# Side-chain replacements in a minibinder for a bacterial response regulatory domain

The target is a bacterial response regulatory domain-containing protein, and the sequence used here may be just one domain of it.

Target sequence: MAQNKYFSVMLIDDNEIDNLINQKMIEASKISDNIFIHSGAKSAIEFLRNIEKLGDIADQVLPELIFLDIDMPLMDGFQFLDLFDQLDEKTKSKCNIVMLTSSINPQDISRSQNYSYVKKYVNKPLTQKNLSLLEI

The binder is a helical miniprotein of 88 residues.

Starting sequence: EESEEELKELLEKFKKLLEKEAEEKSEIIKKEPPEKRRELLIKAREEAKRQILVLAEGNPEFEKIAEDFIKEELDKFFEEYEKSLNSQ

Predicted structure:
Amino acid sequence: MAQNKYFSVMLIDDNEIDNLINQKMIEASKISDNIFIHSGAKSAIEFLRNIEKLGDIADQVLPELIFLDIDMPLMDGFQFLDLFDQLDEKTKSKCNIVMLTSSINPQDISRSQNYSYVKKYVNKPLTQKNLSLLEI
Amino acid sequence: EESEEELKELLEKFKKLLEKEAEEKSEIIKKEPPEKRRELLIKAREEAKRQILVLAEGNPEFEKIAEDFIKEELDKFFEEYEKSLNSQ
Repeated sequence: MAQNKYFSVMLIDDNEIDNLINQKMIEASKISDNIFIHSGAKSAIEFLRNIEKLGDIADQVLPELIFLDIDMPLMDGFQFLDLFDQLDEKTKSKCNIVMLTSSINPQDISRSQNYSYVKKYVNKPLTQKNLSLLEI
Repeated sequence: EESEEELKELLEKFKKLLEKEAEEKSEIIKKEPPEKRRELLIKAREEAKRQILVLAEGNPEFEKIAEDFIKEELDKFFEEYEKSLNSQ
């Protein structure tokens, strides 16, 4: 059932195949009409910073749900989180981050829990089933 | 019918992206011993199978198309890729 639970969703992952799969699963689940795809952490953080400059209308564009991979070249997912932590409190309270990754490393899971805006840790691939079970 | 054609087009795009990723990672994979190469390709093949099946989830007709693609295209791709890596 189309519910548009989120105004917009963001995918941050350097892997084109994963982005293809995850985009199609989000579309099939109909949780959002707006999907932002970034192939790297740097472009994603710059995009969020640019949204913050929009002032009052930032709320209309900010992604309510961010799927973040850990293993990315140049800037990994945890480096992204450190920069995200420096954003406005309004941004951090609106954006809910779901780690979406192939890592099963317990240290990665434990480390992700140190960030209050990281709401879930999900192993790839994103599926319609695990999307329907998100309670964020 | 139209949705079946969309799945077939998506699977072709998947295959092209897989070929691109394989090309990009060839030099890294070739640095590994043959036993480790095989292990890496087995893991990649299984992940690709899972990804393809997720695309067809919830539609039995799509599931058959995806399974045929795996048997006829994906498995062949990985077998030929491994041979290519080992011949160099």

The site on the target is a helical surface carrying the hydrophobic residues Ile17, Leu20, Ile21 and Met25, along with the charged Glu16, Asp18 and Lys24. A neighboring loop adds Lys124, Pro125 and Thr127.

All structures here are modeled, so every effect on binding is a prediction rather than a measurement. Each variant is made from, and compared with, the best design so far, called the reference. Replacements are always in the binder.

1. Would ordering p.Leu55Phe give me a better binder than I have now? No, it is predicted to be much worse. In the reference, Leu55 on the binder's second helix rests against target Ile21. The variant has no reliably modeled position on the target, so its contacts are unknown, but a rigid ring may fit poorly in a space that suits leucine.

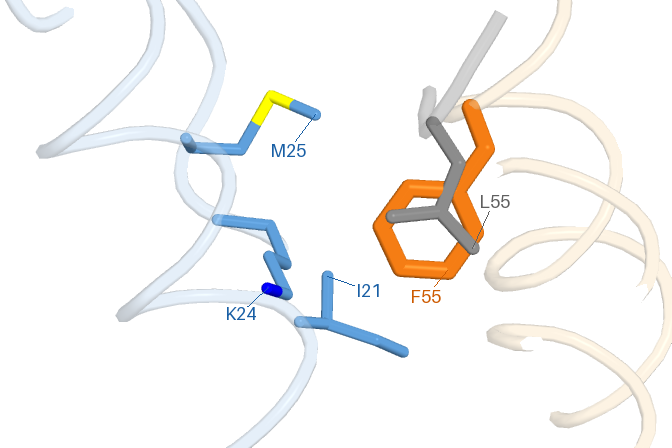
The p.Leu55Phe replacement, with the old side chain in gray, the new one in orange, and target Ile21, Lys24 and Met25 in blue. Each close-up shows one of several predicted models, with close polar atoms joined by dashes; only those that persist from model to model count as bonds in the text.

2. What does p.Leu17Arg do to the interaction with the target? It loosens the predicted interaction greatly. Leu17, on the binder's first helix, lies against target Glu16, Ile17 and Leu20. With arginine the model finds no convincing complex, probably because a charge is costly to bury on this largely hydrophobic patch.

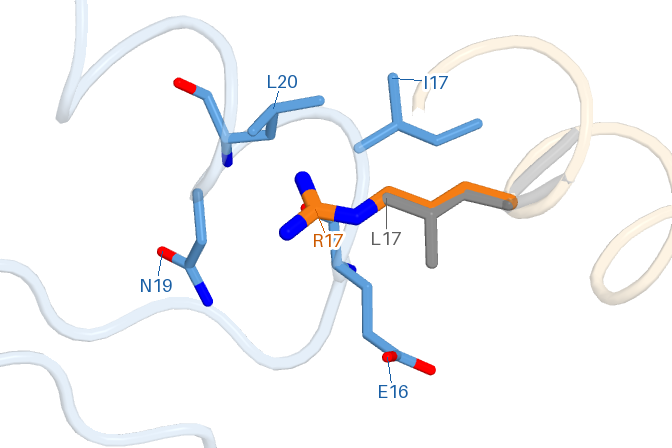
The p.Leu17Arg variant laid onto the reference pose, with target Glu16, Ile17, Asn19 and Leu20.

3. Relative to the reference, is p.Glu57Phe a tighter or a looser binder? Looser, by prediction. Glu57 sits in a binder loop and only grazes target Thr127, Gln128 and Lys129. The variant's placement is uncertain, though losing a negative charge near that lysine may matter.

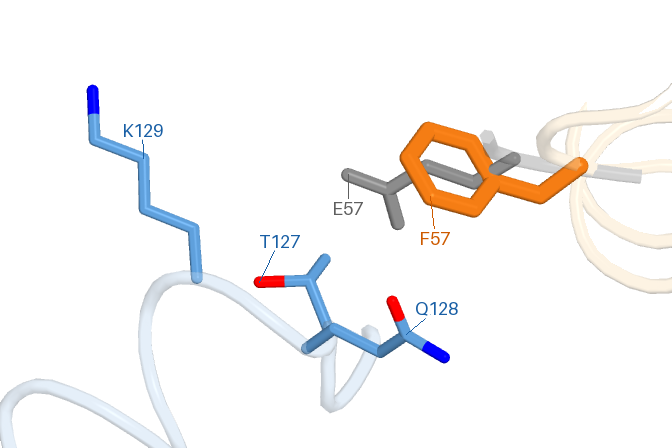
The p.Glu57Phe replacement with target Thr127, Gln128 and Lys129.

4. Does p.Lys20His improve or worsen binding? It worsens computed binding. Lys20, on the binder's first helix, forms a salt bridge with target Glu16. The variant does not dock reliably, and histidine, shorter and mostly uncharged, is unlikely to keep that pairing.

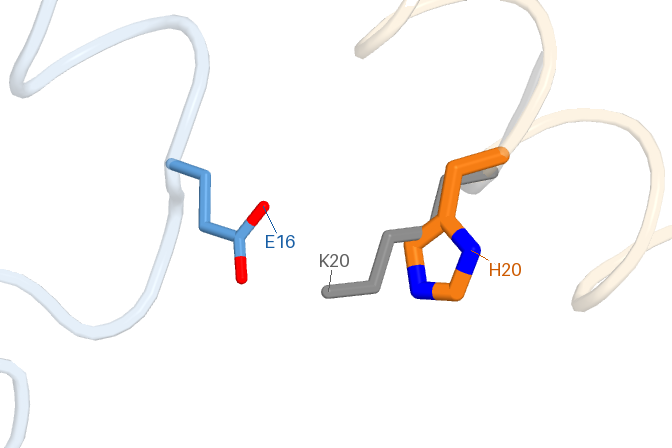
The p.Lys20His replacement with target Glu16.

5. Does p.Val54Ser bind less or more avidly than the reference? Less avidly, the model predicts. Val54, on the binder's second helix, nestles against target Met25, Pro125 and Thr127. Serine leaves the binding mode unresolved, and presumably offers too little nonpolar surface where the target's helix and loop meet.

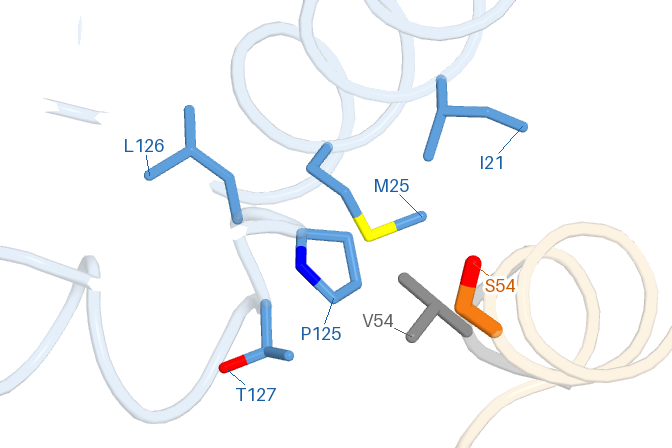
The p.Val54Ser replacement with target Ile21, Met25, Pro125, Leu126 and Thr127.

6. Would p.Glu57Arg be preferred for engaging the target? No, the reference is expected to bind better. The binder's Glu57 lightly brushes target Thr127, Gln128 and Lys129, while arginine yields no trustworthy arrangement. Like phenylalanine, it removes the acid, which hints that the negative charge is useful here.

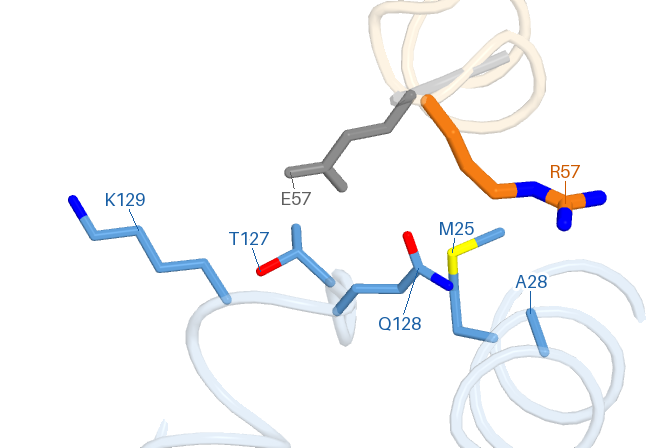
The p.Glu57Arg replacement with target Met25, Ala28, Thr127, Gln128 and Lys129.

7. Would choosing p.Lys20Asn give me a better binder? No, a worse one in the model. Neutral asparagine cannot reproduce the salt bridge from binder Lys20 to target Glu16, and no clear complex emerges. Together with histidine, this suggests that the position needs lysine's charge, its reach or both.

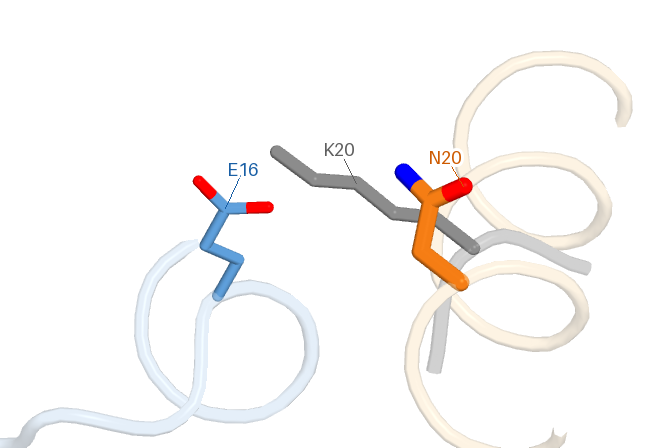
The p.Lys20Asn replacement with target Glu16.

8. How does p.Ser26Leu affect the interaction? It is predicted to loosen it. Ser26, on the binder's first helix, has no lasting contact with the target, and the leucine variant cannot be placed with confidence. The contacts do not explain this result.

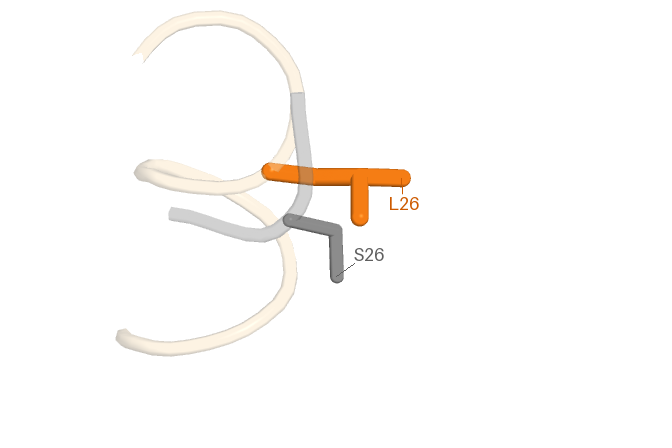
The p.Ser26Leu replacement, with no target residue close enough to draw.

9. Is p.Leu55Ser a tighter or a looser binder than the reference? Far looser, as computed. Small, polar serine replaces the binder leucine that covers target Ile21, and the docking becomes uncertain. Losing a well-fitted hydrophobic contact is the likely cause.

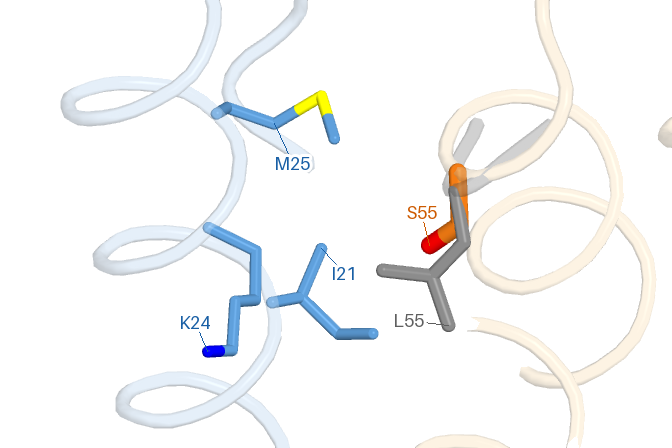
The p.Leu55Ser variant laid onto the reference pose, with target Ile21, Lys24 and Met25.

10. Is binding improved or worsened by p.Glu21Phe? Predicted binding worsens sharply. Glu21, on the binder's first helix, only skims target Asn15 and Ile17, and the variant has no dependable pose. So light a contact hardly explains the loss, although a bulky ring might crowd this edge of the site.

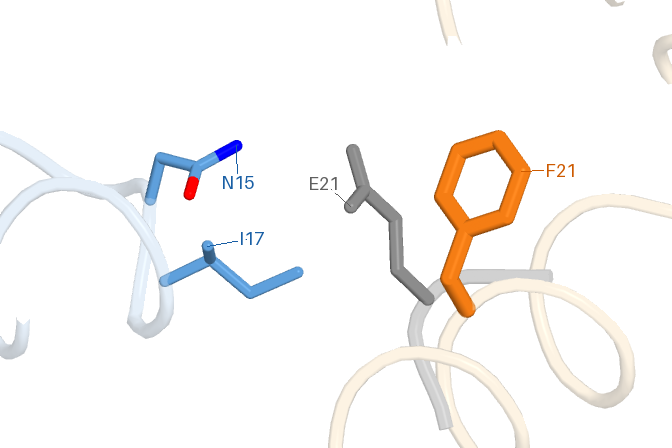
The p.Glu21Phe variant laid onto the reference pose, with target Asn15 and Ile17.

11. Does p.Leu55Ala hold the target less or more avidly? Much less avidly, by prediction. Alanine is nonpolar and favors helices, but is probably too short to reach target Ile21 as the binder's leucine does, and the complex is again unresolved. With phenylalanine and serine also faring badly, size and shape both appear to count.

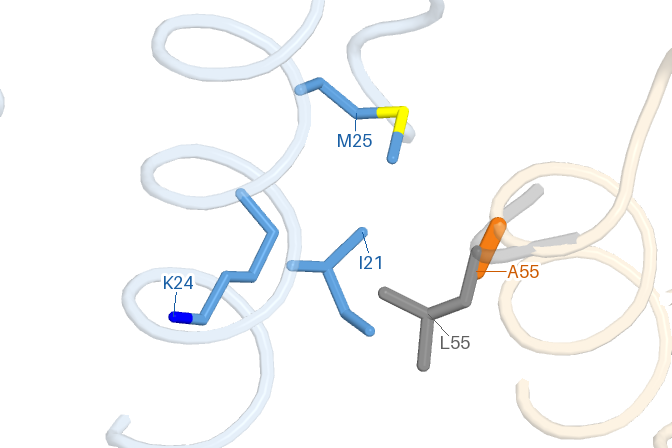
The p.Leu55Ala variant laid onto the reference pose, with target Ile21, Lys24 and Met25.

12. Would p.Glu47Tyr be preferred over the reference? Yes, it is predicted to bind far better. Glu47, on the binder's second helix, holds a negative charge close to target Asp18. Tyrosine instead hydrogen bonds to that aspartate and leans against target Lys124 and Pro125. Relief of repulsion and the added contacts probably both contribute, and this variant becomes the reference.

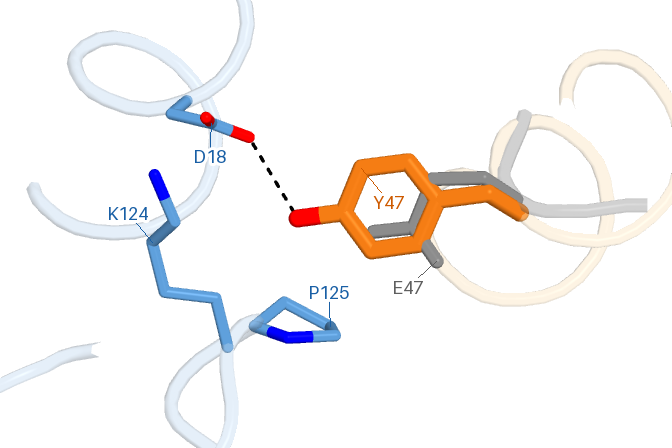
The p.Glu47Tyr replacement with target Asp18, Lys124 and Pro125.

13. Would ordering p.Glu72Lys get me a better binder? No, the model rates it about equivalent. Neither side chain at this position on the binder's third helix makes steady contact with the target, which may be why reversing the charge matters so little. The reference keeps Glu72.

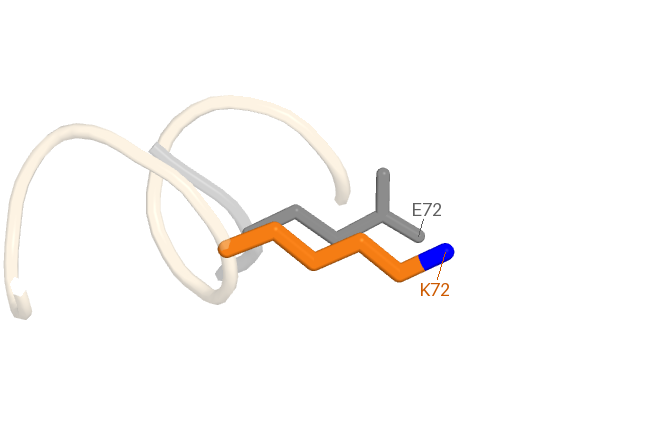
The p.Glu72Lys replacement, with no target residue close enough to draw.

14. What does p.Leu10Val do to the interaction? It tightens the modeled interaction. On the binder's first helix, valine touches target Leu20 and Lys24 just as leucine does. The smaller side chain may fit more comfortably, but the unchanged partners leave the reason open. Val10 joins Tyr47 in the reference.

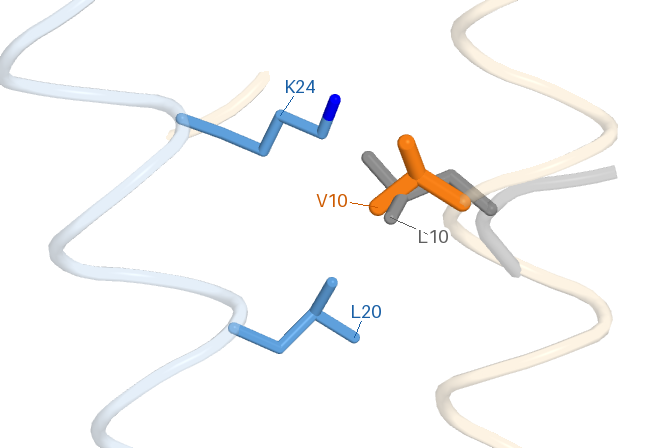
The p.Leu10Val replacement with target Leu20 and Lys24.

15. Compared with this reference, is p.Val10Arg tighter or looser? It is expected to be far looser. The binder's valine sits against target Leu20 and Lys24, whereas arginine gives no credible docking. A long, positive side chain plausibly suits neither the hydrophobic leucine nor the positive lysine, and Val10 stays.

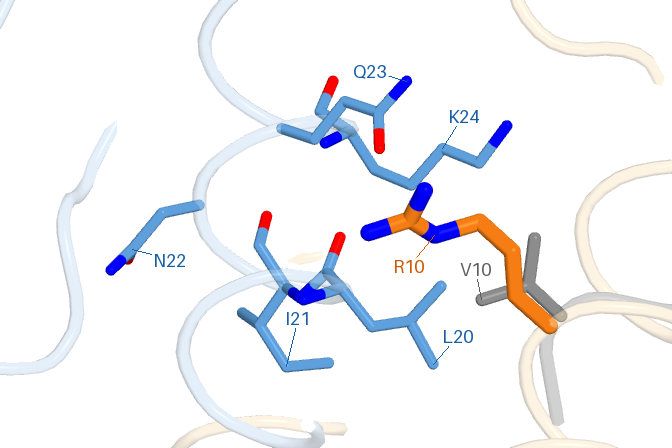
The p.Val10Arg variant laid onto the reference pose, with target Leu20, Ile21, Asn22, Gln23 and Lys24.

16. Does p.Gln51Glu improve or worsen binding? It worsens it in the model. Gln51, on the binder's second helix, hydrogen bonds to target Asp18 and contacts Ile21. Glutamate touches target Ile21 and Pro125, but trades the hydrogen bond for a negative charge beside Asp18. That likely repulsion echoes the one removed at binder position 47.

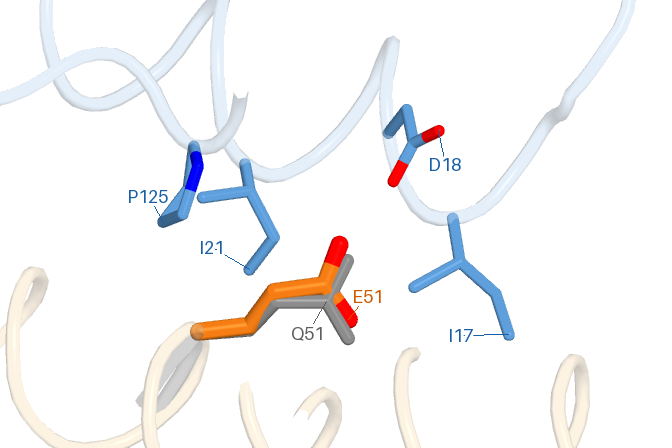
The p.Gln51Glu replacement with target Ile17, Asp18, Ile21 and Pro125.

17. Does p.Glu1Met bind less or more avidly than the reference? More avidly, as computed. Glu1, at the binder's N terminus, has no stable target contact, while methionine settles against target Lys24. Binder Glu2 also gains a salt bridge with target Lys30, although binder Glu6 now lies near the like charge of target Glu27. The added contacts seem to outweigh that cost, and Met1 is carried forward.

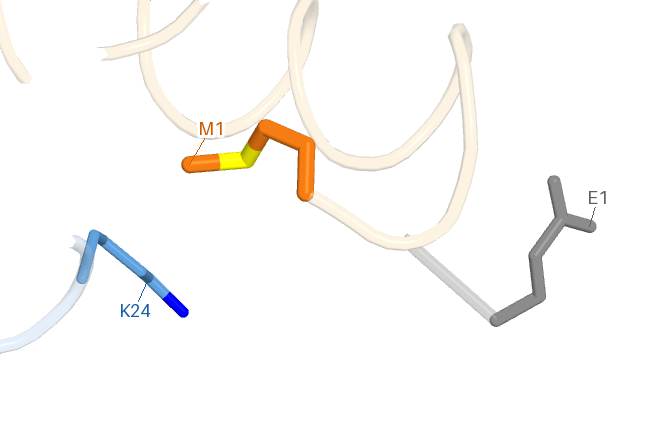
The p.Glu1Met replacement with target Lys24, the old binder laid onto the new pose.

18. Would p.Gln51His be the preferred partner for the target? No, the reference is predicted to bind better. Histidine keeps glutamine's hydrogen bond to target Asp18 and its contacts with Ile21 and Pro125. However, binder Tyr47 loses its packing against target Lys124 and Pro125 and meets target Ser102 instead. The cost may therefore come from disturbing a neighbor, and Gln51 stays.

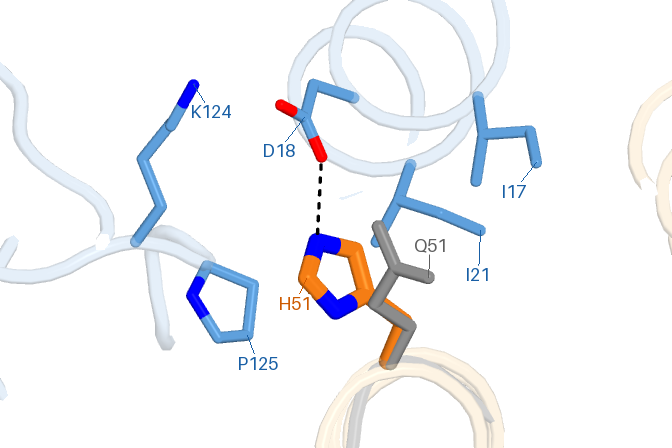
The p.Gln51His replacement with target Ile17, Asp18, Ile21, Lys124 and Pro125.

The best design overall is p.Glu1Met/p.Leu10Val/p.Glu47Tyr. It is predicted to bind far better than the starting design, and its interface is modeled with confidence.

Final sequence: MESEEELKEVLEKFKKLLEKEAEEKSEIIKKEPPEKRRELLIKAREYAKRQILVLAEGNPEFEKIAEDFIKEELDKFFEEYEKSLNSQ

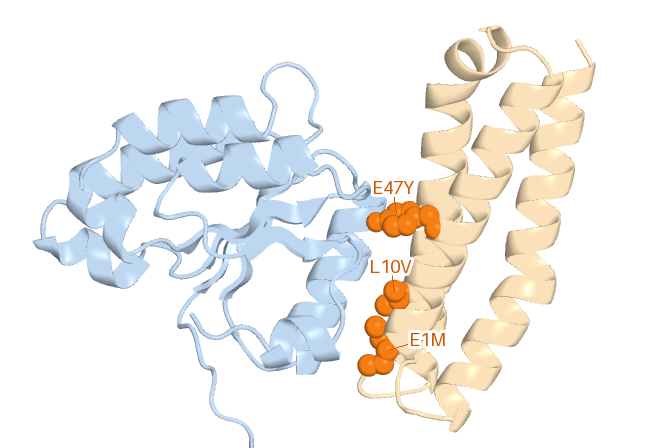
The whole final complex, with the target in pale blue, the binder in pale orange and the side chains that differ from the start as orange spheres.

For this target, the predictions favor a closely fitted hydrophobic center. Binder Val10, Phe14, Leu17, Leu18, Val54 and Leu55 together cover target Ile17, Leu20, Ile21 and Met25. Among the side chains tried, the binder does best with leucine at 17 and 55 and valine at 10 and 54, while methionine at 1 adds packing against target Lys24.

Around that center, they favor complementary polar groups. Target Asp18 is best served by neutral hydrogen bond donors, binder Tyr47 and Gln51, with the tyrosine also lying against the target's loop. Target Glu16 pairs with the long, positive side chain of binder Lys20. Glutamate is preferred at binder positions 57 and 21, the latter hydrogen bonding to target Asn15 in the final model.

The predictions argue against acids beside target Asp18. On the binder, they also disfavor arginine or serine in the hydrophobic center, a larger or smaller side chain at 55, phenylalanine at the edge positions 21 and 57, and histidine at 51, which appears to unsettle Tyr47.